Researcher: The target is 3-hydroxyacyl-CoA dehydrogenase from Panagrolaimus: MKLVEVIKGQETSDEVYETLLEFCRKVGKSPVRCRDTHGFIVNRLLIPYLLESIRMFERGDASKEDIDTAMKLGTGHPMGPFELCDFIGLDTLKFVVDGWHQRFPEDARFEPSKSMDNLVKDGKMGRKSGEGYHSYFA

The starting minibinder is: MIYLLKGPGYPNLHMDDDPPRHSDQPPEFWEEFPPTEEGLRDFVEAFLAAFDPRLAEDPELVERVLAIAREAFADELPP

A model of the two together, with the target as the first chain:
């Protein structure tokens, strides 16, 4: 992985910000510019996508396994959305989602997921706990 | 201060008096590194480790990246 999100606050000087970007490039990394906003770039786009994948499953539109397969093969993603949720950790995702929902309660994209909330309540956090949306028991 | 947040796949960087206001993580999860000689070395080790812990254990790589950091942040270092 070469990505670095480089965060610019309202009071961050342009000179200091460019110094960070230049450092990242010189060490062979790929810095991206982003403002100090919720989720920066990756999480800002990724978390709503993961939640919508979960909502498809909750509605019965498709199975977790088929959604994962479709996204891996259809887009070339290295993990499907349920595999990625389990990799990140459902407790970590719930913390972010709950915070965004509290901050933006009228935005349907950040509505909490019942299935994710229930898994976390049951201690099923993903890979790190041995079970999440999938099972990782040997 | 140089602020670093390690994520599952990539780090976030910020340089200011305080961590970012709208981070998804509490401010105490951001590692802080003063722009001093010792702070830059600690930053470089943590930055490399955010990609792969083995990179921070390579002294030749750490010294090369530290040399780049000293040059880049020269105006921020004390005389």
């Amino acid at each position: 992985m070469k990505l670095v999100e480089v965060i610019k606050g309202q009071e961050t000087s342009d000179e200091v910000y460019e110094t960070l970007l230049e450092f990242c490039r010189k060490v062979g990394k790929s810095p991206v510019r982003c403002r100090d906003t919720h989720g920066f770039i990756v999480n800002r786009l990724l978390i709503p996508y993961l939640l919508e994948s979960i909502r498809m499953f909750e509605r019965g539109d498709a199975s977790k396994e088929d959604i994962d397969t479709a996204m891996k093969l259809g887009t070339g993603h290295p993990m499907g959305p349920f595999e990625l949720c389990d990799f990140i950790g459902l407790d970590t995702l719930k913390f972010v989602v709950d915070g965004w929902h509290q901050r933006f309660p009228e935005d349907a994209r950040f509505e909490p997921s019942k299935s994710m909330d229930n898994l976390v309540k049951d201690g099923k956090m993903g890979r790190k706990s041995g079970e999440g949306y999938h099972s990782y028991f040997a | 201060m140089i602020y670093l947040l390690k994520g599952p796949g990539y780090p976030n960087l910020h340089m200011d008096d305080d961590p970012p206001r709208h981070s998804d993580q509490p401010p105490e999860f951001w590692e802080e590194f003063p722009p001093t000689e010792e702070g830059l070395r600690d930053f470089v080790e943590a930055f490399l480790a955010a990609f792969d812990p083995r990179l921070a254990e390579d002294p030749e790589l750490v010294e090369r990246v530290l040399a780049i950091a000293r040059e880049a942040f020269a105006d921020e270092l004390p005389p």

Modeller: All structures and binding effects here are predictions, so experiments might show something different.

Researcher: The first step is F47M with E76R. Binder F47 rests against target V4, F23, V27 and K29, while binder E76 grazes target V16. How does this compare with the start?

Modeller: It probably underperforms badly. No reliable bound structure emerges, so contacts cannot explain the loss, and neither mutation can be singled out.

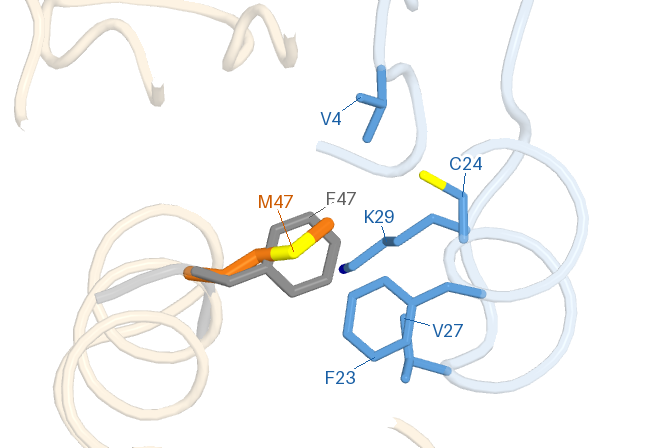
Binder F47M, old side chain gray and new orange, is shown with target V4, F23, V27 and K29 in blue. Here and below, any dashes link polar atoms that lie close in one sampled model; some don't hold up in repeat predictions, and the text doesn't count them.

Researcher: Binder loop residues R21 and H22 hydrogen-bond through their backbones to target D36; H22 also touches target T37 and bonds to R103. Does R21D with H22K weaken binding?

Modeller: Yes, predicted binding falls sharply, leaving no dependable pose. An acid near target D36 might be repelled, but that mutation is not isolated.

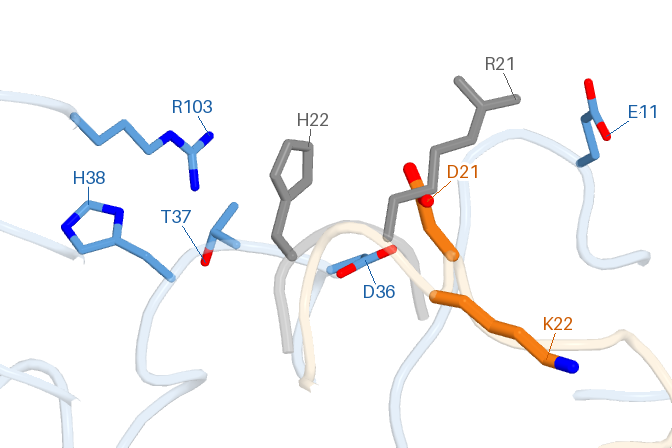
R21D and H22K are overlaid on the earlier pose beside target D36, T37 and R103.

Researcher: Binder P11 touches target V4 and pairs with E5's backbone; binder P20 contacts target I7 and F40. Is P11Y with P20A likely to hurt?

Modeller: Yes, it likely hurts greatly. The binder's placement becomes uncertain, leaving the cause unresolved.

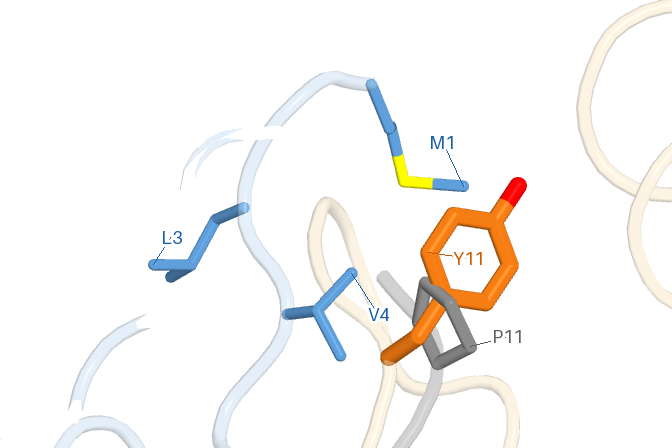
P11Y appears with target M1, L3 and V4.

Researcher: Binder G7 has no consistent partner, and M15 lies against target V16 and L20. Does G7R with M15F improve or worsen binding?

Modeller: It improves predicted binding and becomes the current lead. Binder F15 keeps those neighbours, perhaps covering their hydrophobic surface better, while R7 brushes target F40 and N43. Binder N12 gains a hydrogen bond to target E5, and binder D24 trades bonds with target G39 and W100 for N43. Either mutation could be responsible.

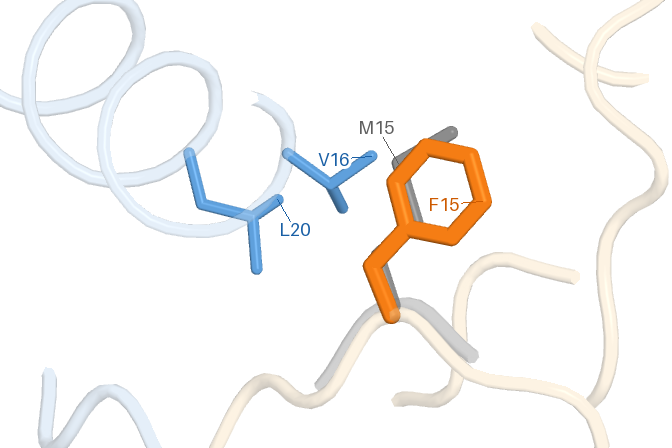
M15F appears with target V16 and L20.

Researcher: Binder Y10 sits on a strand against target M1, L3, E5 and V42. In which direction does Y10L push binding?

Modeller: Steeply downward, in the prediction. Leucine loses target M1 but retains the other neighbours. The broad ring may matter, though the contacts hardly explain such a large drop.

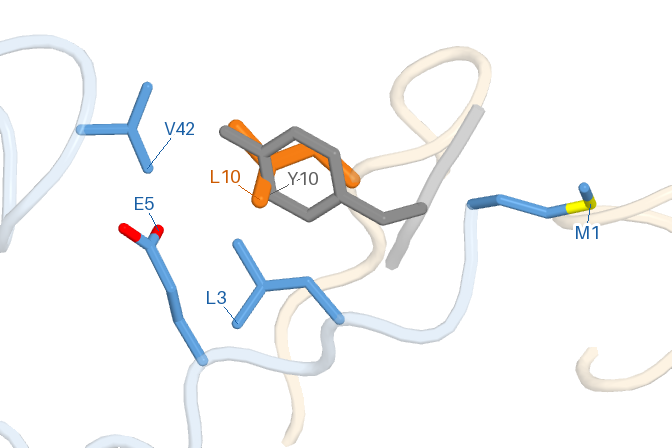
Y10L is shown with target M1, L3, E5 and V42.

Researcher: Binder F47, on the first helix, now touches target V4, F23, C24, V27 and K29. How does F47L compare with the current lead?

Modeller: It probably underperforms. Leucine reaches only target F23, suggesting that spanning this patch takes an aromatic ring rather than hydrophobicity alone.

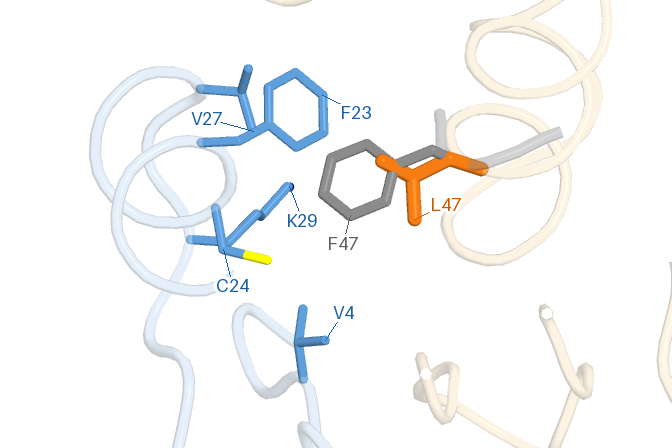
F47L is shown with target V4, F23, C24, V27 and K29.

Researcher: Binder L13 touches target V4 and L20 and pairs with the backbone of E5 and I7. Binder I68 meets target F23, K26 and V27. Does L13H with I68F weaken binding?

Modeller: Yes, a severe loss is predicted, with no convincing bound arrangement. Burying a polar histidine or crowding in a phenylalanine could each be costly.

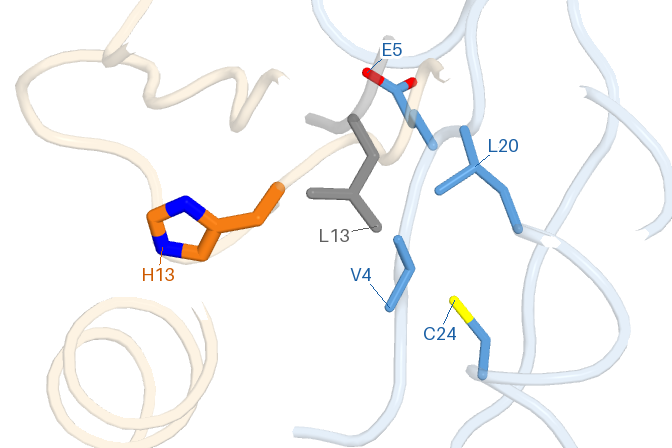
L13H is overlaid on the earlier pose near target V4, E5, L20 and C24.

Researcher: Binder N12 hydrogen-bonds to target E5 and touches F40, while binder I68 leans on the target helix carrying F23. Is N12K with I68V likely to hurt?

Modeller: Yes, it likely does. Valine keeps the same partners, but lysine loses the bond to target E5, and binder F47 slips off target C24 and V27. These losses may contribute, though the mutations' effects cannot be separated.

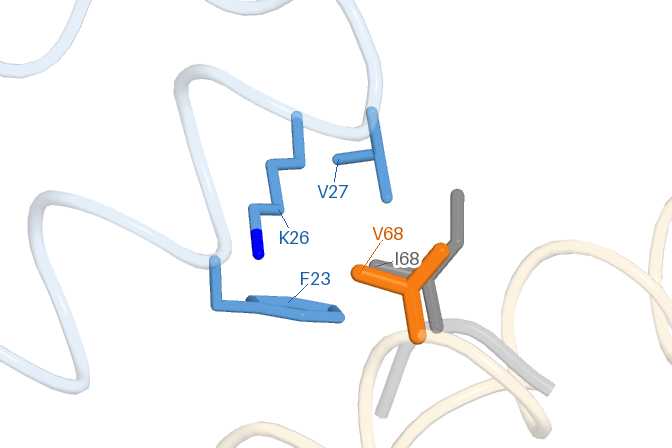
I68V appears with target F23, K26 and V27.

Researcher: Binder P26, in a loop, rests on target F95. Does P26N improve or worsen binding?

Modeller: It worsens predicted binding. Asparagine makes no lasting contact with the target. Proline plausibly offers the aromatic ring a nonpolar surface while steadying the loop.

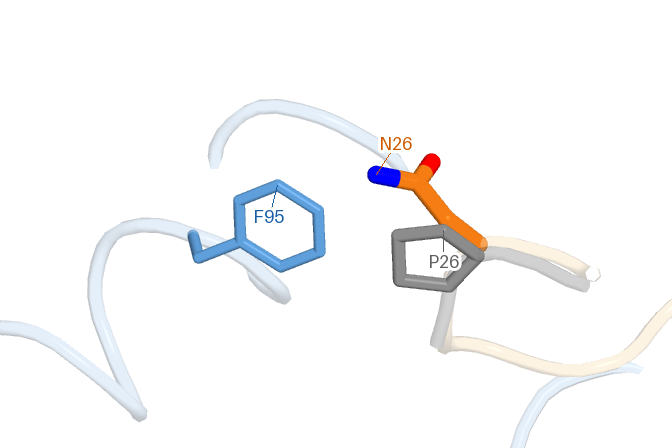
P26N appears with target F95.

Researcher: Binder F43, on the first helix, meets target F23. In which direction does F43N push binding?

Modeller: Far downward, as modelled, with no trustworthy pose. A small polar amide presumably cannot replace the ring against target F23, and it might also unsettle the binder's fold.

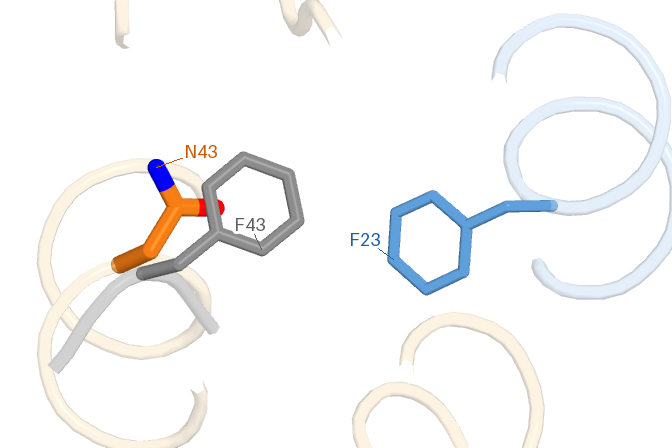
F43N is overlaid on the earlier pose beside target F23.

Researcher: Binder P11 touches target V4 and pairs with E5's backbone. How does P11V compare with the current lead?

Modeller: It probably outperforms it, and is carried forward with G7R and M15F. Valine makes backbone hydrogen bonds with target L3 as well as E5. Unlike proline, it has a backbone NH to donate, which likely extends the strand pairing. Binder P8 also gains contact with target F87 and I88.

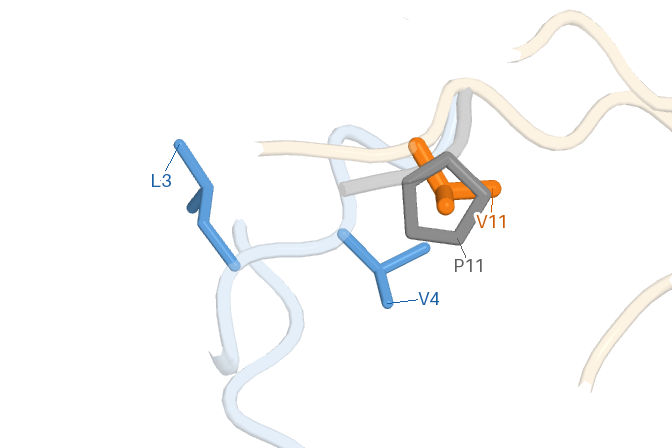
P11V is shown with target L3 and V4.

Researcher: Binder Y10 now contacts target L3, E5 and V42, and binder F51 covers target M1, K2, V4 and K29. Does Y10K with F51I weaken binding?

Modeller: Yes, predicted binding is much weaker. Lysine keeps tyrosine's neighbours and adds a hydrogen bond to target N43, but isoleucine retains only target K29. Losing either ring could be to blame.

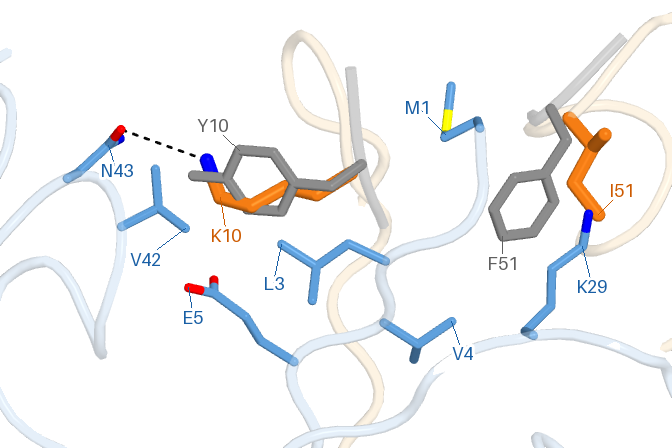
Y10K and F51I appear with target M1, L3, V4, E5, K29, V42 and N43.

Researcher: Binder H22 lies against target D36 and T37, hydrogen-bonding to D36 and R103. Is H22R likely to hurt?

Modeller: No, the interaction probably stays about the same, and the current lead stands. Arginine keeps the packing and the backbone bond to target D36. The bond to target R103 disappears, so it seems dispensable.

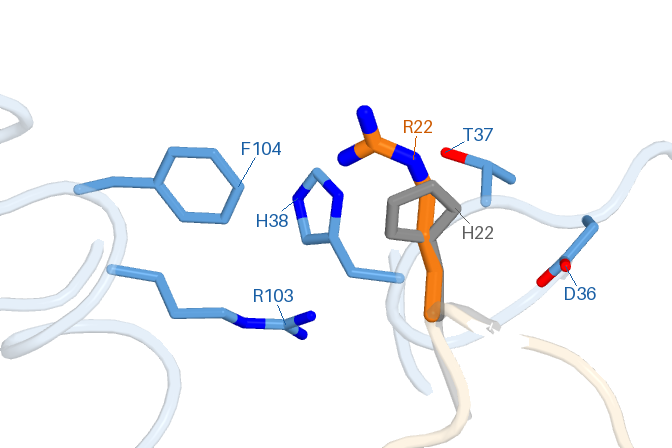
H22R appears with target D36, T37 and R103.

Researcher: Binder L13 touches target V4 and pairs with E5 and I7. Does L13V improve or worsen binding?

Modeller: Neither; the prediction looks neutral, so leucine stays. Valine preserves those contacts and touches target L20, which binder F15 releases. A smaller aliphatic side chain appears sufficient.

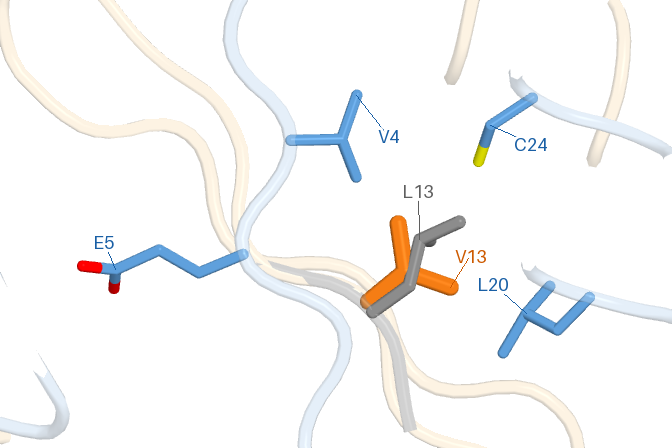
L13V is shown with target V4, E5, L20 and C24.

Researcher: At that same leucine beside target V4, in which direction does L13Y push binding?

Modeller: Strongly downward, by prediction. Tyrosine keeps the strand pairing and touches target V4, V6, L20, F23 and C24, but binder F73 loses target T19. Its bulk may disturb the surrounding packing, so touching more residues need not mean fitting better.

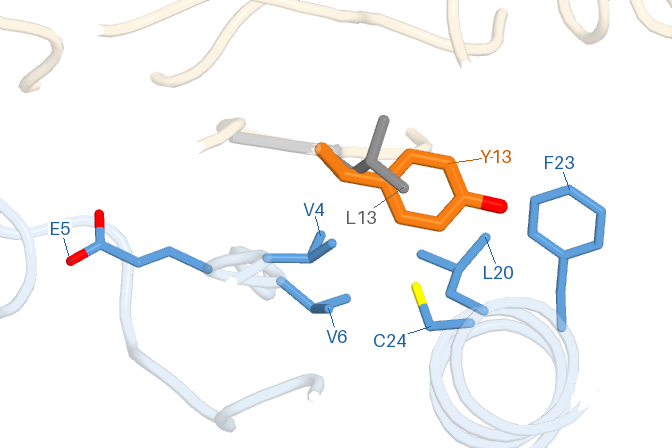
L13Y is shown with target V4, V6, L20, F23 and C24.

Researcher: Binder P26 rests on target F95, and binder E76 just reaches target V16. How does P26F with E76K compare with the current lead?

Modeller: It probably underperforms. Phenylalanine still meets target F95 and lysine forms a salt bridge with target E15, so the contacts do not explain the decline. Losing proline's rigidity would fit both this step and P26N, but E76K could also contribute.

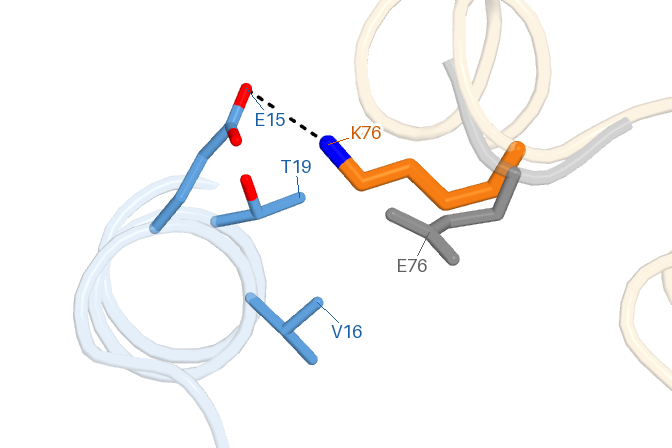
E76K appears with target E15, V16 and T19.

Researcher: Binder F47 spans target V4, F23, V27 and K29. Does F47Y weaken binding?

Modeller: No, predicted binding looks essentially unaffected, and phenylalanine is retained. Tyrosine covers the same patch, which leucine does not, supporting the idea that the ring matters.

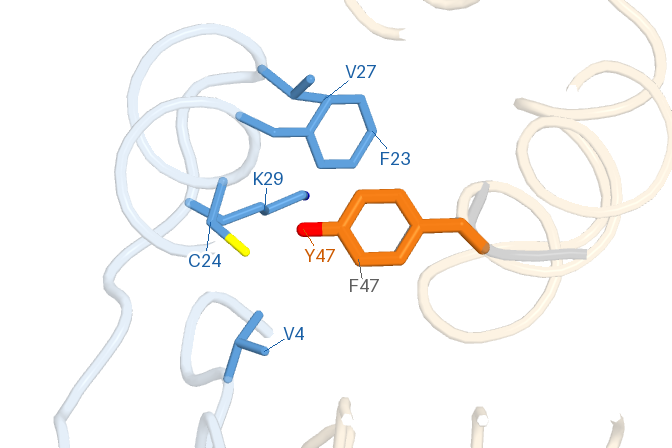
F47Y appears with target V4, F23, V27 and K29.

Researcher: Which design is best overall?

Modeller: The one carrying G7R, P11V and M15F, predicted to bind far better than the start: MIYLLKRPGYVNLHFDDDPPRHSDQPPEFWEEFPPTEEGLRDFVEAFLAAFDPRLAEDPELVERVLAIAREAFADELPP

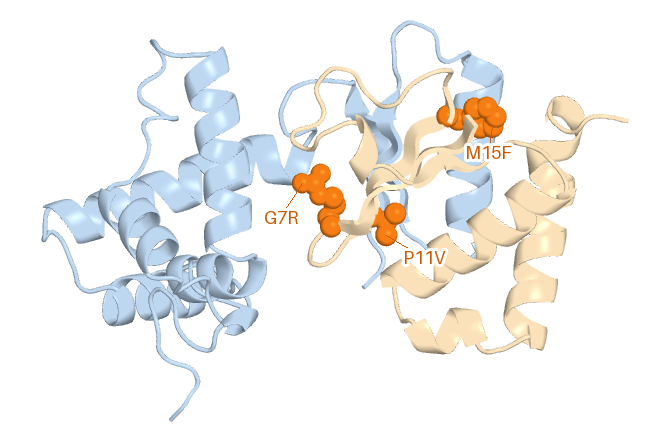
The final complex shows the target in pale blue and the binder in pale orange, with side chains changed from the start as orange spheres.

Researcher: What does this target want from a binder?

Modeller: The predictions favor a binder strand paired with target L3, E5 and I7, with tyrosine at 10, a backbone donor such as valine at 11, and leucine or valine at 13. Binder R7 and F15 are supported only as a pair.

Across the hydrophobic surface around target V4, F23 and V27, they favor aromatic rings at binder 43 and 47, and possibly 51. In the binder's loop, they favor proline at 26 against target F95, and accept histidine or arginine at 22 beside target D36.

They disfavor leucine at binder 10 or 47, a bulky ring at 13, and asparagine at 26 or 43. A new salt bridge or hydrogen bond does not by itself ensure better predicted binding.